# Antibody Fv mutations against a Pleosporales DRBM domain-containing protein

Target, the DRBM domain-containing protein or possibly one domain of it: MATSRSETYVQKLQSYCASNRLEPPQFQDFSDPRGIRTAWSSSVFVQGREFRAHLWRDYRYLEQSREEAAEIAYKAIAVTSGYPPGR

Starting heavy (HC) and light (LC) chains, each numbered sequentially: VH: QVQLLESGAVLARPGTSVKISCKASGFSITDYGIHWVKQRPGQGLEWIGGNDALKDRTMYDPKFQGRVTITADTSTSTVFMELSSLRSEDTAVYYCAREEDFYIDYWGQGTLVTVSS VL: DIQMTQSPSSLSASVGDRVTITCKASQDIDNDLSWYQQKPEKAPKSLIYYADNLADGVPSRFSGSGSGTDYTLTISSLQPEDFATYYCLQLFIDPLTFGGGTKVEIK

Predicted complex (target, then binder):
Amino acid sequence: MATSRSETYVQKLQSYCASNRLEPPQFQDFSDPRGIRTAWSSSVFVQGREFRAHLWRDYRYLEQSREEAAEIAYKAIAVTSGYPPGR
Amino acid sequence: QVQLLESGAVLARPGTSVKISCKASGFSITDYGIHWVKQRPGQGLEWIGGNDALKDRTMYDPKFQGRVTITADTSTSTVFMELSSLRSEDTAVYYCAREEDFYIDYWGQGTLVTVSS
Amino acid sequence: DIQMTQSPSSLSASVGDRVTITCKASQDIDNDLSWYQQKPEKAPKSLIYYADNLADGVPSRFSGSGSGTDYTLTISSLQPEDFATYYCLQLFIDPLTFGGGTKVEIK
Repeated sequence: MATSRSETYVQKLQSYCASNRLEPPQFQDFSDPRGIRTAWSSSVFVQGREFRAHLWRDYRYLEQSREEAAEIAYKAIAVTSGYPPGR
Repeated sequence: QVQLLESGAVLARPGTSVKISCKASGFSITDYGIHWVKQRPGQGLEWIGGNDALKDRTMYDPKFQGRVTITADTSTSTVFMELSSLRSEDTAVYYCAREEDFYIDYWGQGTLVTVSS
Repeated sequence: DIQMTQSPSSLSASVGDRVTITCKASQDIDNDLSWYQQKPEKAPKSLIYYADNLADGVPSRFSGSGSGTDYTLTISSLQPEDFATYYCLQLFIDPLTFGGGTKVEIK
């Protein structure tokens, strides 16, 4: 399906794992109470390696937290395969 | 367009209560925190408390020791602050403010409360 | 409670000057620090969020920096409309706490 948006890093990471016959990436979310709001962050595991998002976000940005973790993971995998991540 | 519209100025006597409204337009109050901030004449900004209407969670600064109540009505997109047992030091402008993702991005115009005998 | 120590409490500067205002938090606040501008009898206006992100519509002469406990607001070239009081705010944990404010006067 053609869209005006580029593929997310979660989608790229899922496709990478599927294409390489790896287990699907596994996400883990973390919470930290801060008052009226709770802060959220995420990790993703690929082949047992943990890739951790750096930012803590409001619950409404939980998907963006997972996207950050997926971006870190995907770029690390691309560097491991000999293609450096953009900087 | 995002707007926070506060109720009008109040003249009150000591020992009474005031209830200020903050009507949100251009967004849903279930998507953002709403905070209340006090500013005495010529003084700095002081946080009173805040509300997360989605989670029905409210927190207050201990300095207001049970004199403040913040409530939300999601059907009218309005947050209220009630301050009881008014004192002369409660004379101030009271702002409501919207929080998104750990920052305040919009402020109400402020409500002047004057407490005089 | 996190205390925010803002300095200086006031300053005078000329149009075109570089102005620097600091806030020190009593503990690490993970860059959950914002800066606000307030003109007399007006509501505060958001300038900077998450320590170094410029809010929409804010001129690029404003910038934020810092991490951990130490944060800075910079106005690279002061303009006449920048006469105001500036406040930092930590949004890391309730109760939210403001710095004491910095009044900027233009000579």

All structures and binding outcomes here were computed, and none came from an experiment.

## Round 1: leucine in place of HC Glu100, asparagine in place of HC Phe102, proline in place of LC Ile93

These CDR3 mutations were predicted to weaken binding greatly, and no reliable complex emerged. Glu100 had hydrogen-bonded to target Tyr61, and Ile93 had rested against target Arg34. Phe102 had spanned target Arg34, Arg37, Ala39, Arg57 and Asp58, a surface that small, polar asparagine probably could not cover.

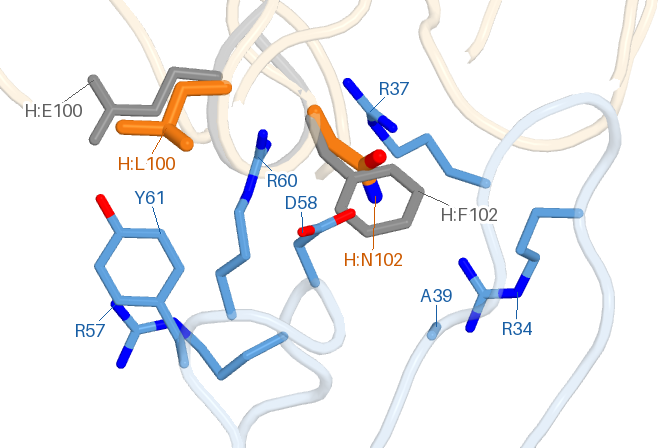
HC Asn102 and Leu100 overlaid on the earlier pose near target Arg37, Arg57 and Tyr61, with old side chains gray, new ones orange and target residues blue. Only one of the repeated predictions is pictured each time, with dashes for its possible hydrogen bonds; the description keeps to bonds found in a majority of the models.

## Round 2: tyrosine in place of HC Asp31, glutamate in place of HC Tyr32, tryptophan in place of HC His35

By the model, this CDR-H1 variant was far less likely to bind, and its pose was uncertain. The backbones of Asp31 and Tyr32 had hydrogen-bonded to target Arg60 and Arg37, respectively. His35 had lain against target Ile36, where tryptophan may have been too bulky.

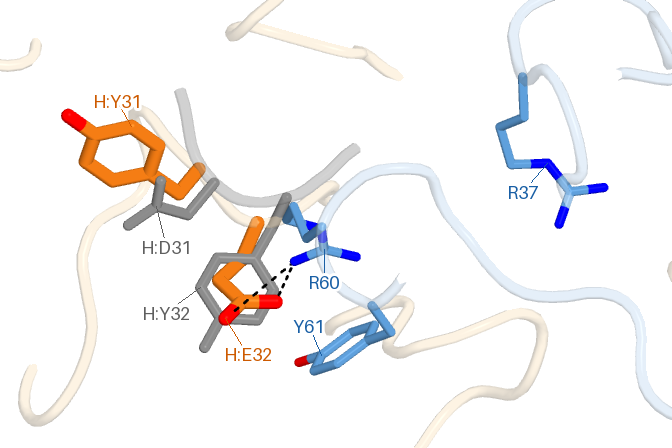
HC Tyr31 and Glu32 with target Arg37, Arg60 and Tyr61.

## Round 3: glutamate in place of HC Asp31, leucine in place of HC Phe102

The pair was expected to reduce affinity. Glu31 preserved the contacts with target Arg60. Leu102 reached target Trp56, as did LC Asp30, but lost target Arg34 and Arg37. An aromatic ring may suit these arginines better, since it can stack against their flat, charged ends.

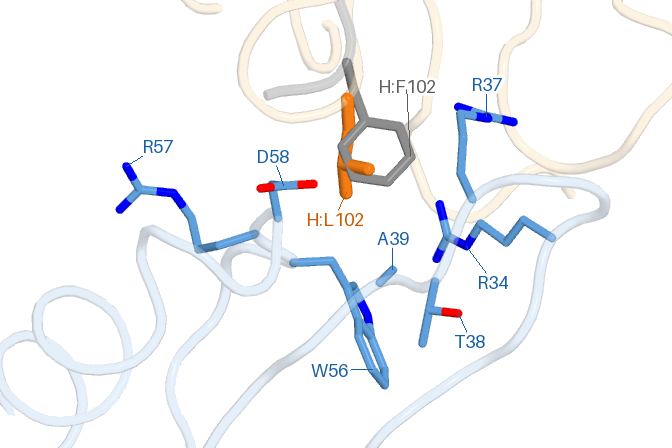
HC Leu102 among target Arg34, Arg37, Ala39, Trp56 and Arg57.

## Round 4: tyrosine in place of HC His35, leucine in place of HC Glu100

This combination was computed to be highly unfavorable, with no dependable pose. It again enlarged the residue beside target Ile36 and removed the glutamate bonded to target Tyr61. Either could have been responsible.

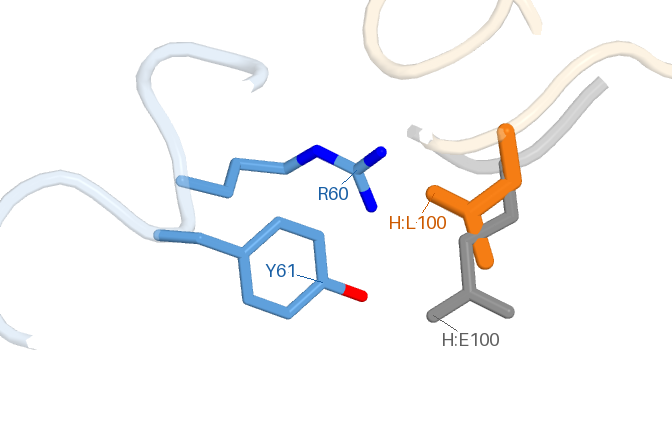
HC Leu100 with target Arg60 and Tyr61.

## Round 5: tryptophan in place of HC Thr30, methionine in place of LC Phe92

Weaker binding was predicted. In CDR-H1, Trp30 merely traded a glancing contact with target Tyr59 for one with target Arg37. In CDR-L3, Met92 lost the packing and backbone hydrogen bond that Phe92 had made with target Arg34, the likelier cost.

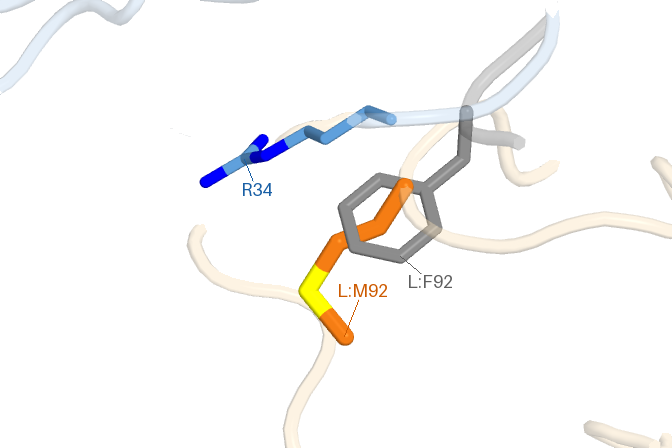
LC Met92 beside target Arg34.

## Round 6: serine in place of HC Gly50, leucine in place of HC Asp101

These mutations were expected to reduce affinity sharply, and the complex could not be placed reliably. Gly50, in CDR-H2, had only grazed target Ile36. Asp101, in CDR-H3, had formed a salt bridge with target Arg57 and a hydrogen bond to the target Asp58 backbone. Leucine's side chain could supply neither.

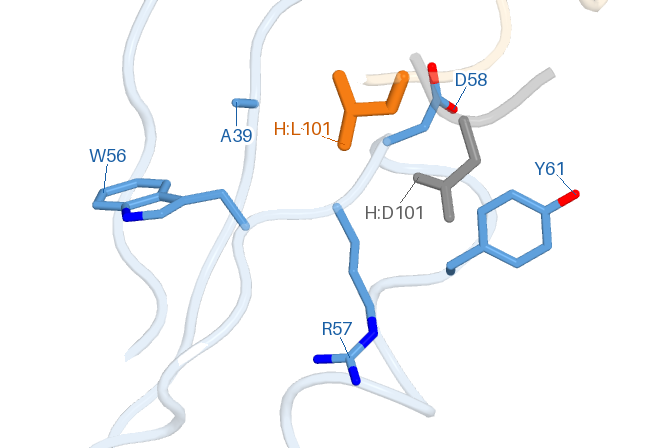
HC Leu101 with target Arg57, Asp58 and Tyr61.

## Round 7: histidine in place of HC Gly33, glutamate in place of LC Asp94

The pair was predicted to strengthen binding and became the best design so far. Where CDR-H1 glycine had offered little, His33 lay against target Arg37 and hydrogen-bonded to it and to target Arg60. In CDR-L3, Glu94 gave up aspartate's hydrogen bonds to target Arg34 and Ile36, instead packing against Ile36 and Arg37.

The pose shifted too. HC Thr30 gained a bond to target Arg60 and HC Asp52 one to target Tyr59, while some HC contacts with target Gly35 and Ile36 disappeared. Neither mutation could be credited alone.

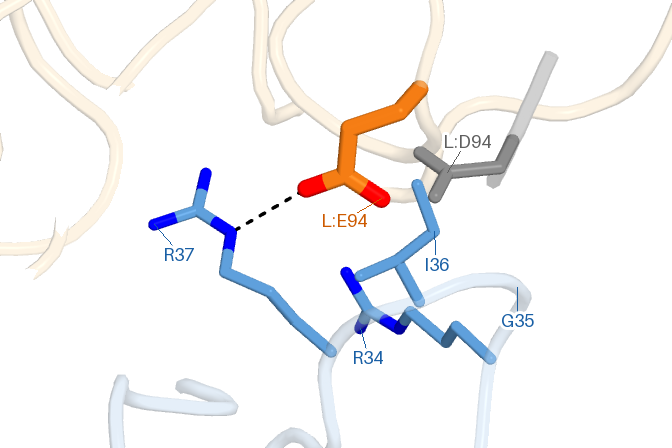
LC Glu94 along target Arg34, Gly35, Ile36 and Arg37.

## Round 8: isoleucine in place of LC Phe92, leucine in place of LC Glu94

Binding became much less likely by the model, which found no convincing pose. Phe92's ring beside target Arg34 and Glu94's charge near target Arg37 both gave way to aliphatic groups, plausibly poorer partners for this basic loop.

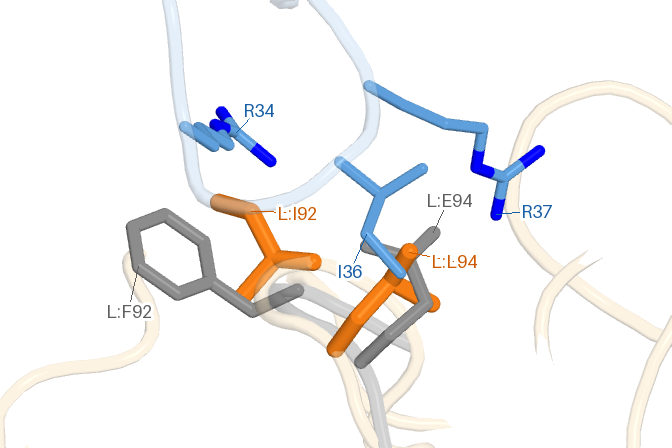
LC Ile92 and Leu94 overlaid on the earlier pose near target Arg34, Ile36 and Arg37.

## Round 9: tyrosine in place of LC Asp32, isoleucine in place of LC Leu91

This change was computed to be favorable, and both mutations were carried forward. In CDR-L1, Tyr32 gave up a salt bridge with target Arg34 but packed against that residue, Leu55 and Trp56, and hydrogen-bonded to the Trp56 backbone. The broader coverage probably outweighed the lost charge pair. Position 91 made no lasting contact with either residue, though an indirect effect remained possible.

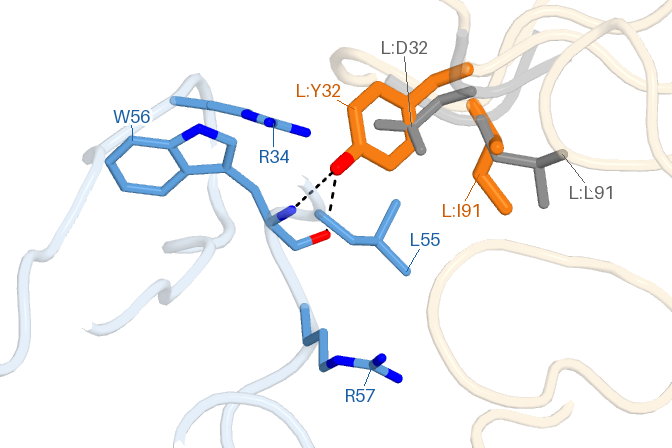
LC Tyr32 and Ile91 with target Arg34, Leu55 and Trp56.

## Round 10: proline in place of HC Asp101, leucine in place of LC Phe92

A large drop in affinity was expected, and the pose was unresolved. Proline removed the acid paired with target Arg57 and may have distorted CDR-H3, while leucine removed the ring against target Arg34.

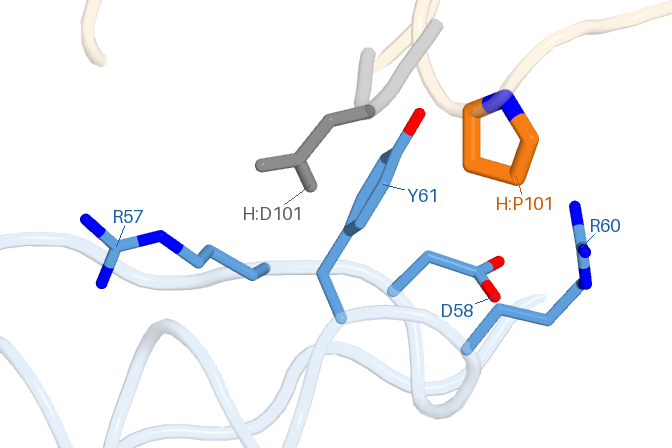
HC Pro101 with target Arg57, Asp58 and Tyr61.

## Round 11: serine in place of HC Asp52, aspartate in place of HC Glu100, isoleucine in place of HC Asp101

The trio was computed to be strongly unfavorable and gave no trustworthy complex. Two salt bridges were at stake: CDR-H2 Asp52 with target Arg60, and Asp101 with target Arg57. Keeping an acid at position 100, beside target Tyr61, evidently did not compensate.

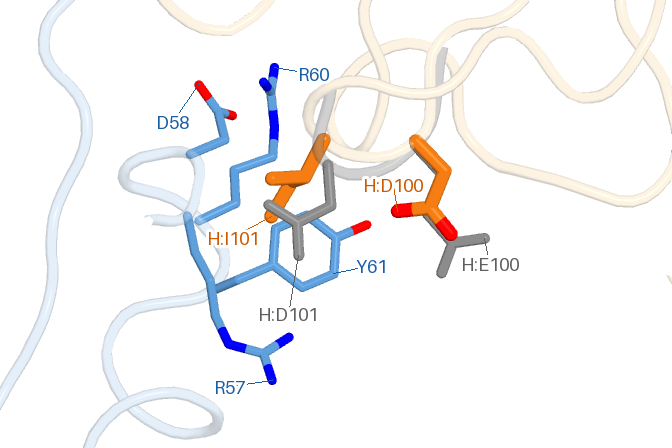
HC Ile101 and Asp100 overlaid on the earlier pose near target Arg57, Arg60 and Tyr61.

## Round 12: aspartate in place of HC Glu99, proline in place of HC Glu100, leucine in place of LC Ile93

These CDR3 mutations were expected to enhance affinity and gave the new best design so far. Asp99 kept the salt bridge with target Arg37. Pro100 only brushed target Tyr61, so glutamate's packing there appeared dispensable. Leu93 settled against target Arg34, which isoleucine had by then only skimmed.

Elsewhere, LC Glu94 gained a backbone hydrogen bond with target Arg34. It and HC Met59 stopped packing against target Arg37, while HC Arg57 lost a potentially repulsive approach to that arginine. The gain could not be assigned to one mutation.

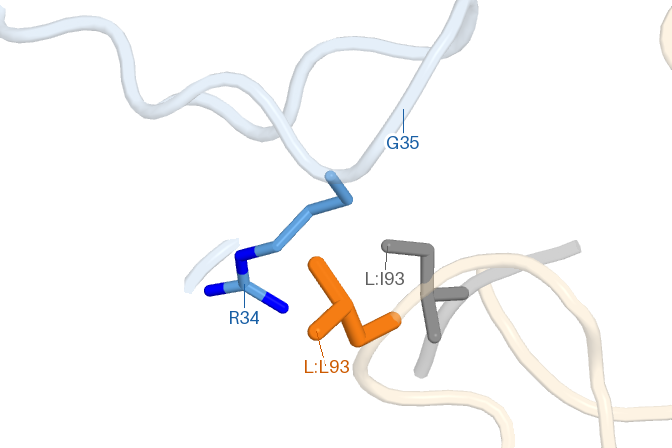
LC Leu93 with target Arg34 and Gly35.

## Round 13: alanine in place of LC Asp30, isoleucine in place of LC Glu94

Binding was predicted to weaken greatly. Ala30, in CDR-L1, lost only a faint contact with target Trp56. Ile94 still touched target Ile36 but lost glutamate's hydrogen bonds to the backbone of target Arg34, Ile36 and Arg37. LC Phe92's bond to Arg34 vanished too. One new bond, from HC Arg57 to target Ile36, apparently could not replace that network.

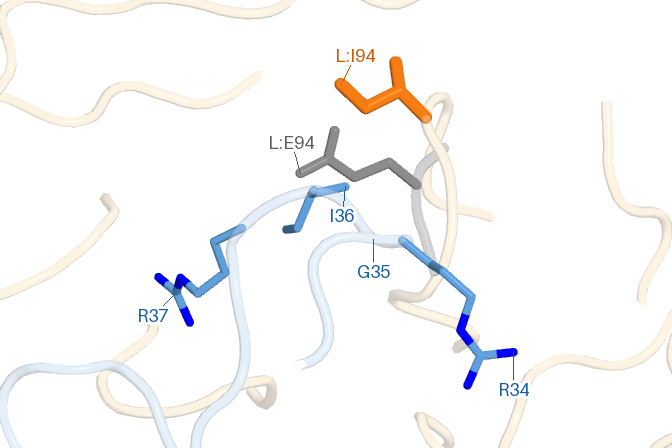
LC Ile94 along target Arg34, Gly35, Ile36 and Arg37.

## Round 14: lysine in place of LC Asn31, arginine in place of LC Asn53, glutamate in place of LC Ala55

Predicted affinity was essentially unchanged, so the best design so far stood. None of these CDR-L1 and CDR-L2 positions had made steady contact, and afterward only Arg53 grazed target Leu55.

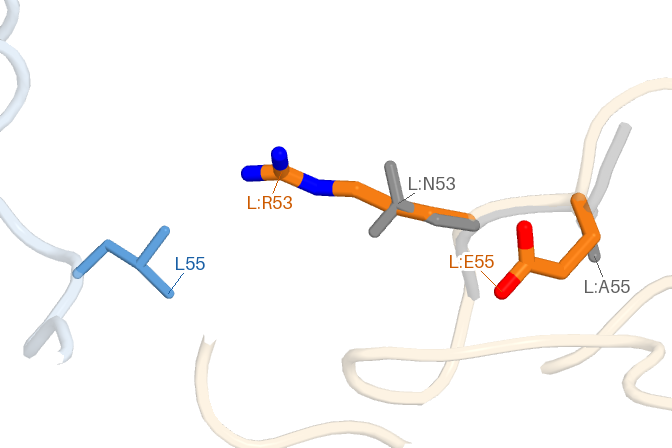
LC Arg53 and Glu55 with target Leu55.

## Round 15: leucine in place of HC Tyr32, valine in place of HC Leu54, valine in place of HC Asp101

By the model, this variant was far less likely to bind and had no well-defined pose. Tyr32 had been marginal at target Arg60, and Leu54 had rested on target Tyr59. Losing Asp101's salt bridge with target Arg57 was again a suspect, though never tested alone.

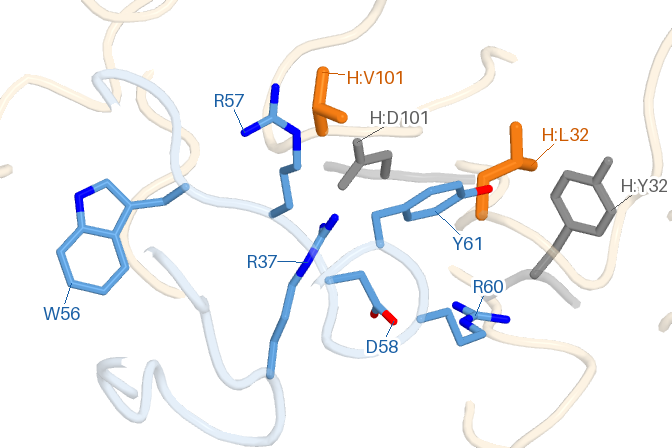
HC Val101 and Leu32 with target Arg37, Arg57, Arg60 and Tyr61.

## Round 16: phenylalanine in place of HC Leu54, isoleucine in place of HC Thr58

This CDR-H2 pair was computed to be very unfavorable. Yet Phe54 still packed against target Tyr59, and position 58 still just touched target Ile36. The contacts did not explain the result.

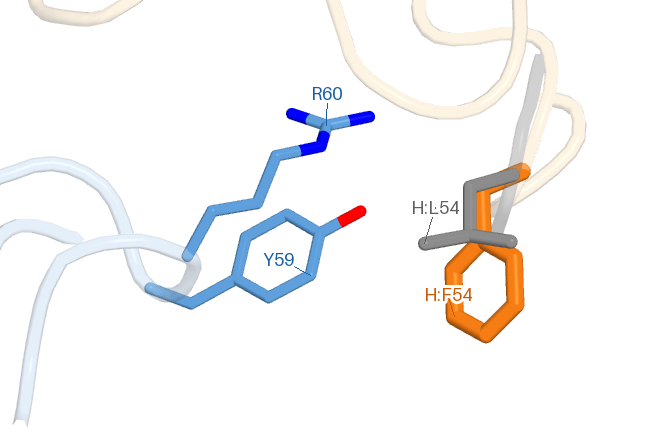
HC Phe54 with target Tyr59 and Arg60.

## Round 17: glutamate in place of HC His33, phenylalanine in place of LC Tyr50

The mutations were expected to reduce affinity steeply, leaving no credible pose. His33 had packed against and hydrogen-bonded to target Arg37. Glutamate offered a complementary charge but no ring, and may have repelled nearby binder acids. In CDR-L2, Tyr50 had lain against target Leu55, and the loss of its hydroxyl could also have mattered.

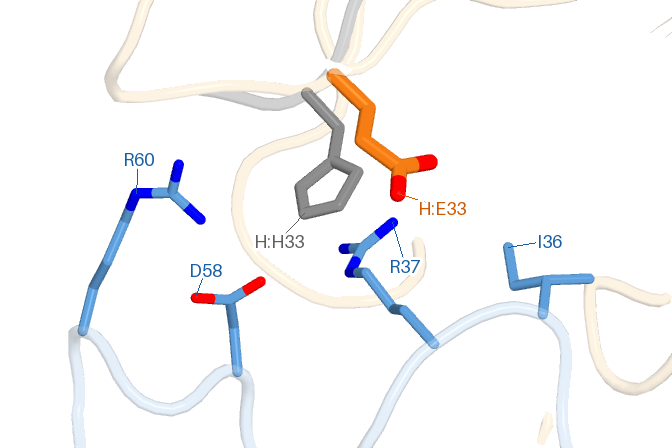
HC Glu33 with target Ile36, Arg37, Asp58 and Arg60.

## What the predictions favored

The best design overall came from round 12 and was predicted to bind far better than the start, with a confidently modelled interface. It carried HC His33, Asp99 and Pro100, and LC Tyr32, Ile91, Leu93 and Glu94.

Final sequences: VH: QVQLLESGAVLARPGTSVKISCKASGFSITDYHIHWVKQRPGQGLEWIGGNDALKDRTMYDPKFQGRVTITADTSTSTVFMELSSLRSEDTAVYYCARDPDFYIDYWGQGTLVTVSS VL: DIQMTQSPSSLSASVGDRVTITCKASQDIDNYLSWYQQKPEKAPKSLIYYADNLADGVPSRFSGSGSGTDYTLTISSLQPEDFATYYCLQIFLEPLTFGGGTKVEIK

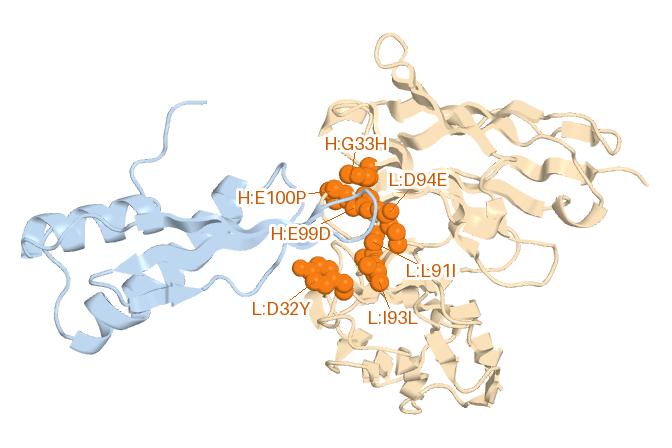
The final complex, with the target pale blue, the binder pale orange and side chains differing from the start as orange spheres.

The predictions favored a mix of acids and rings against two arginine-rich target stretches, Arg34 to Arg37 and Leu55 to Tyr61. HC Asp52, Asp99 and Asp101 paired with target Arg60, Arg37 and Arg57, respectively, while LC Glu94 hydrogen-bonded along the first stretch's backbone. Rings suited HC His33 and Phe102 at target Arg37, LC Phe92 at target Arg34, and LC Tyr32 and Tyr50 at target Leu55. Leucines at HC 54 and LC 93 added packing against target Tyr59 and Arg34.

The predictions disfavored nonpolar replacements for HC Asp101 or LC Glu94, non-aromatic ones for HC His33, HC Phe102 or LC Phe92, and larger rings at HC 35. Because every round combined mutations, these preferences remained inferences.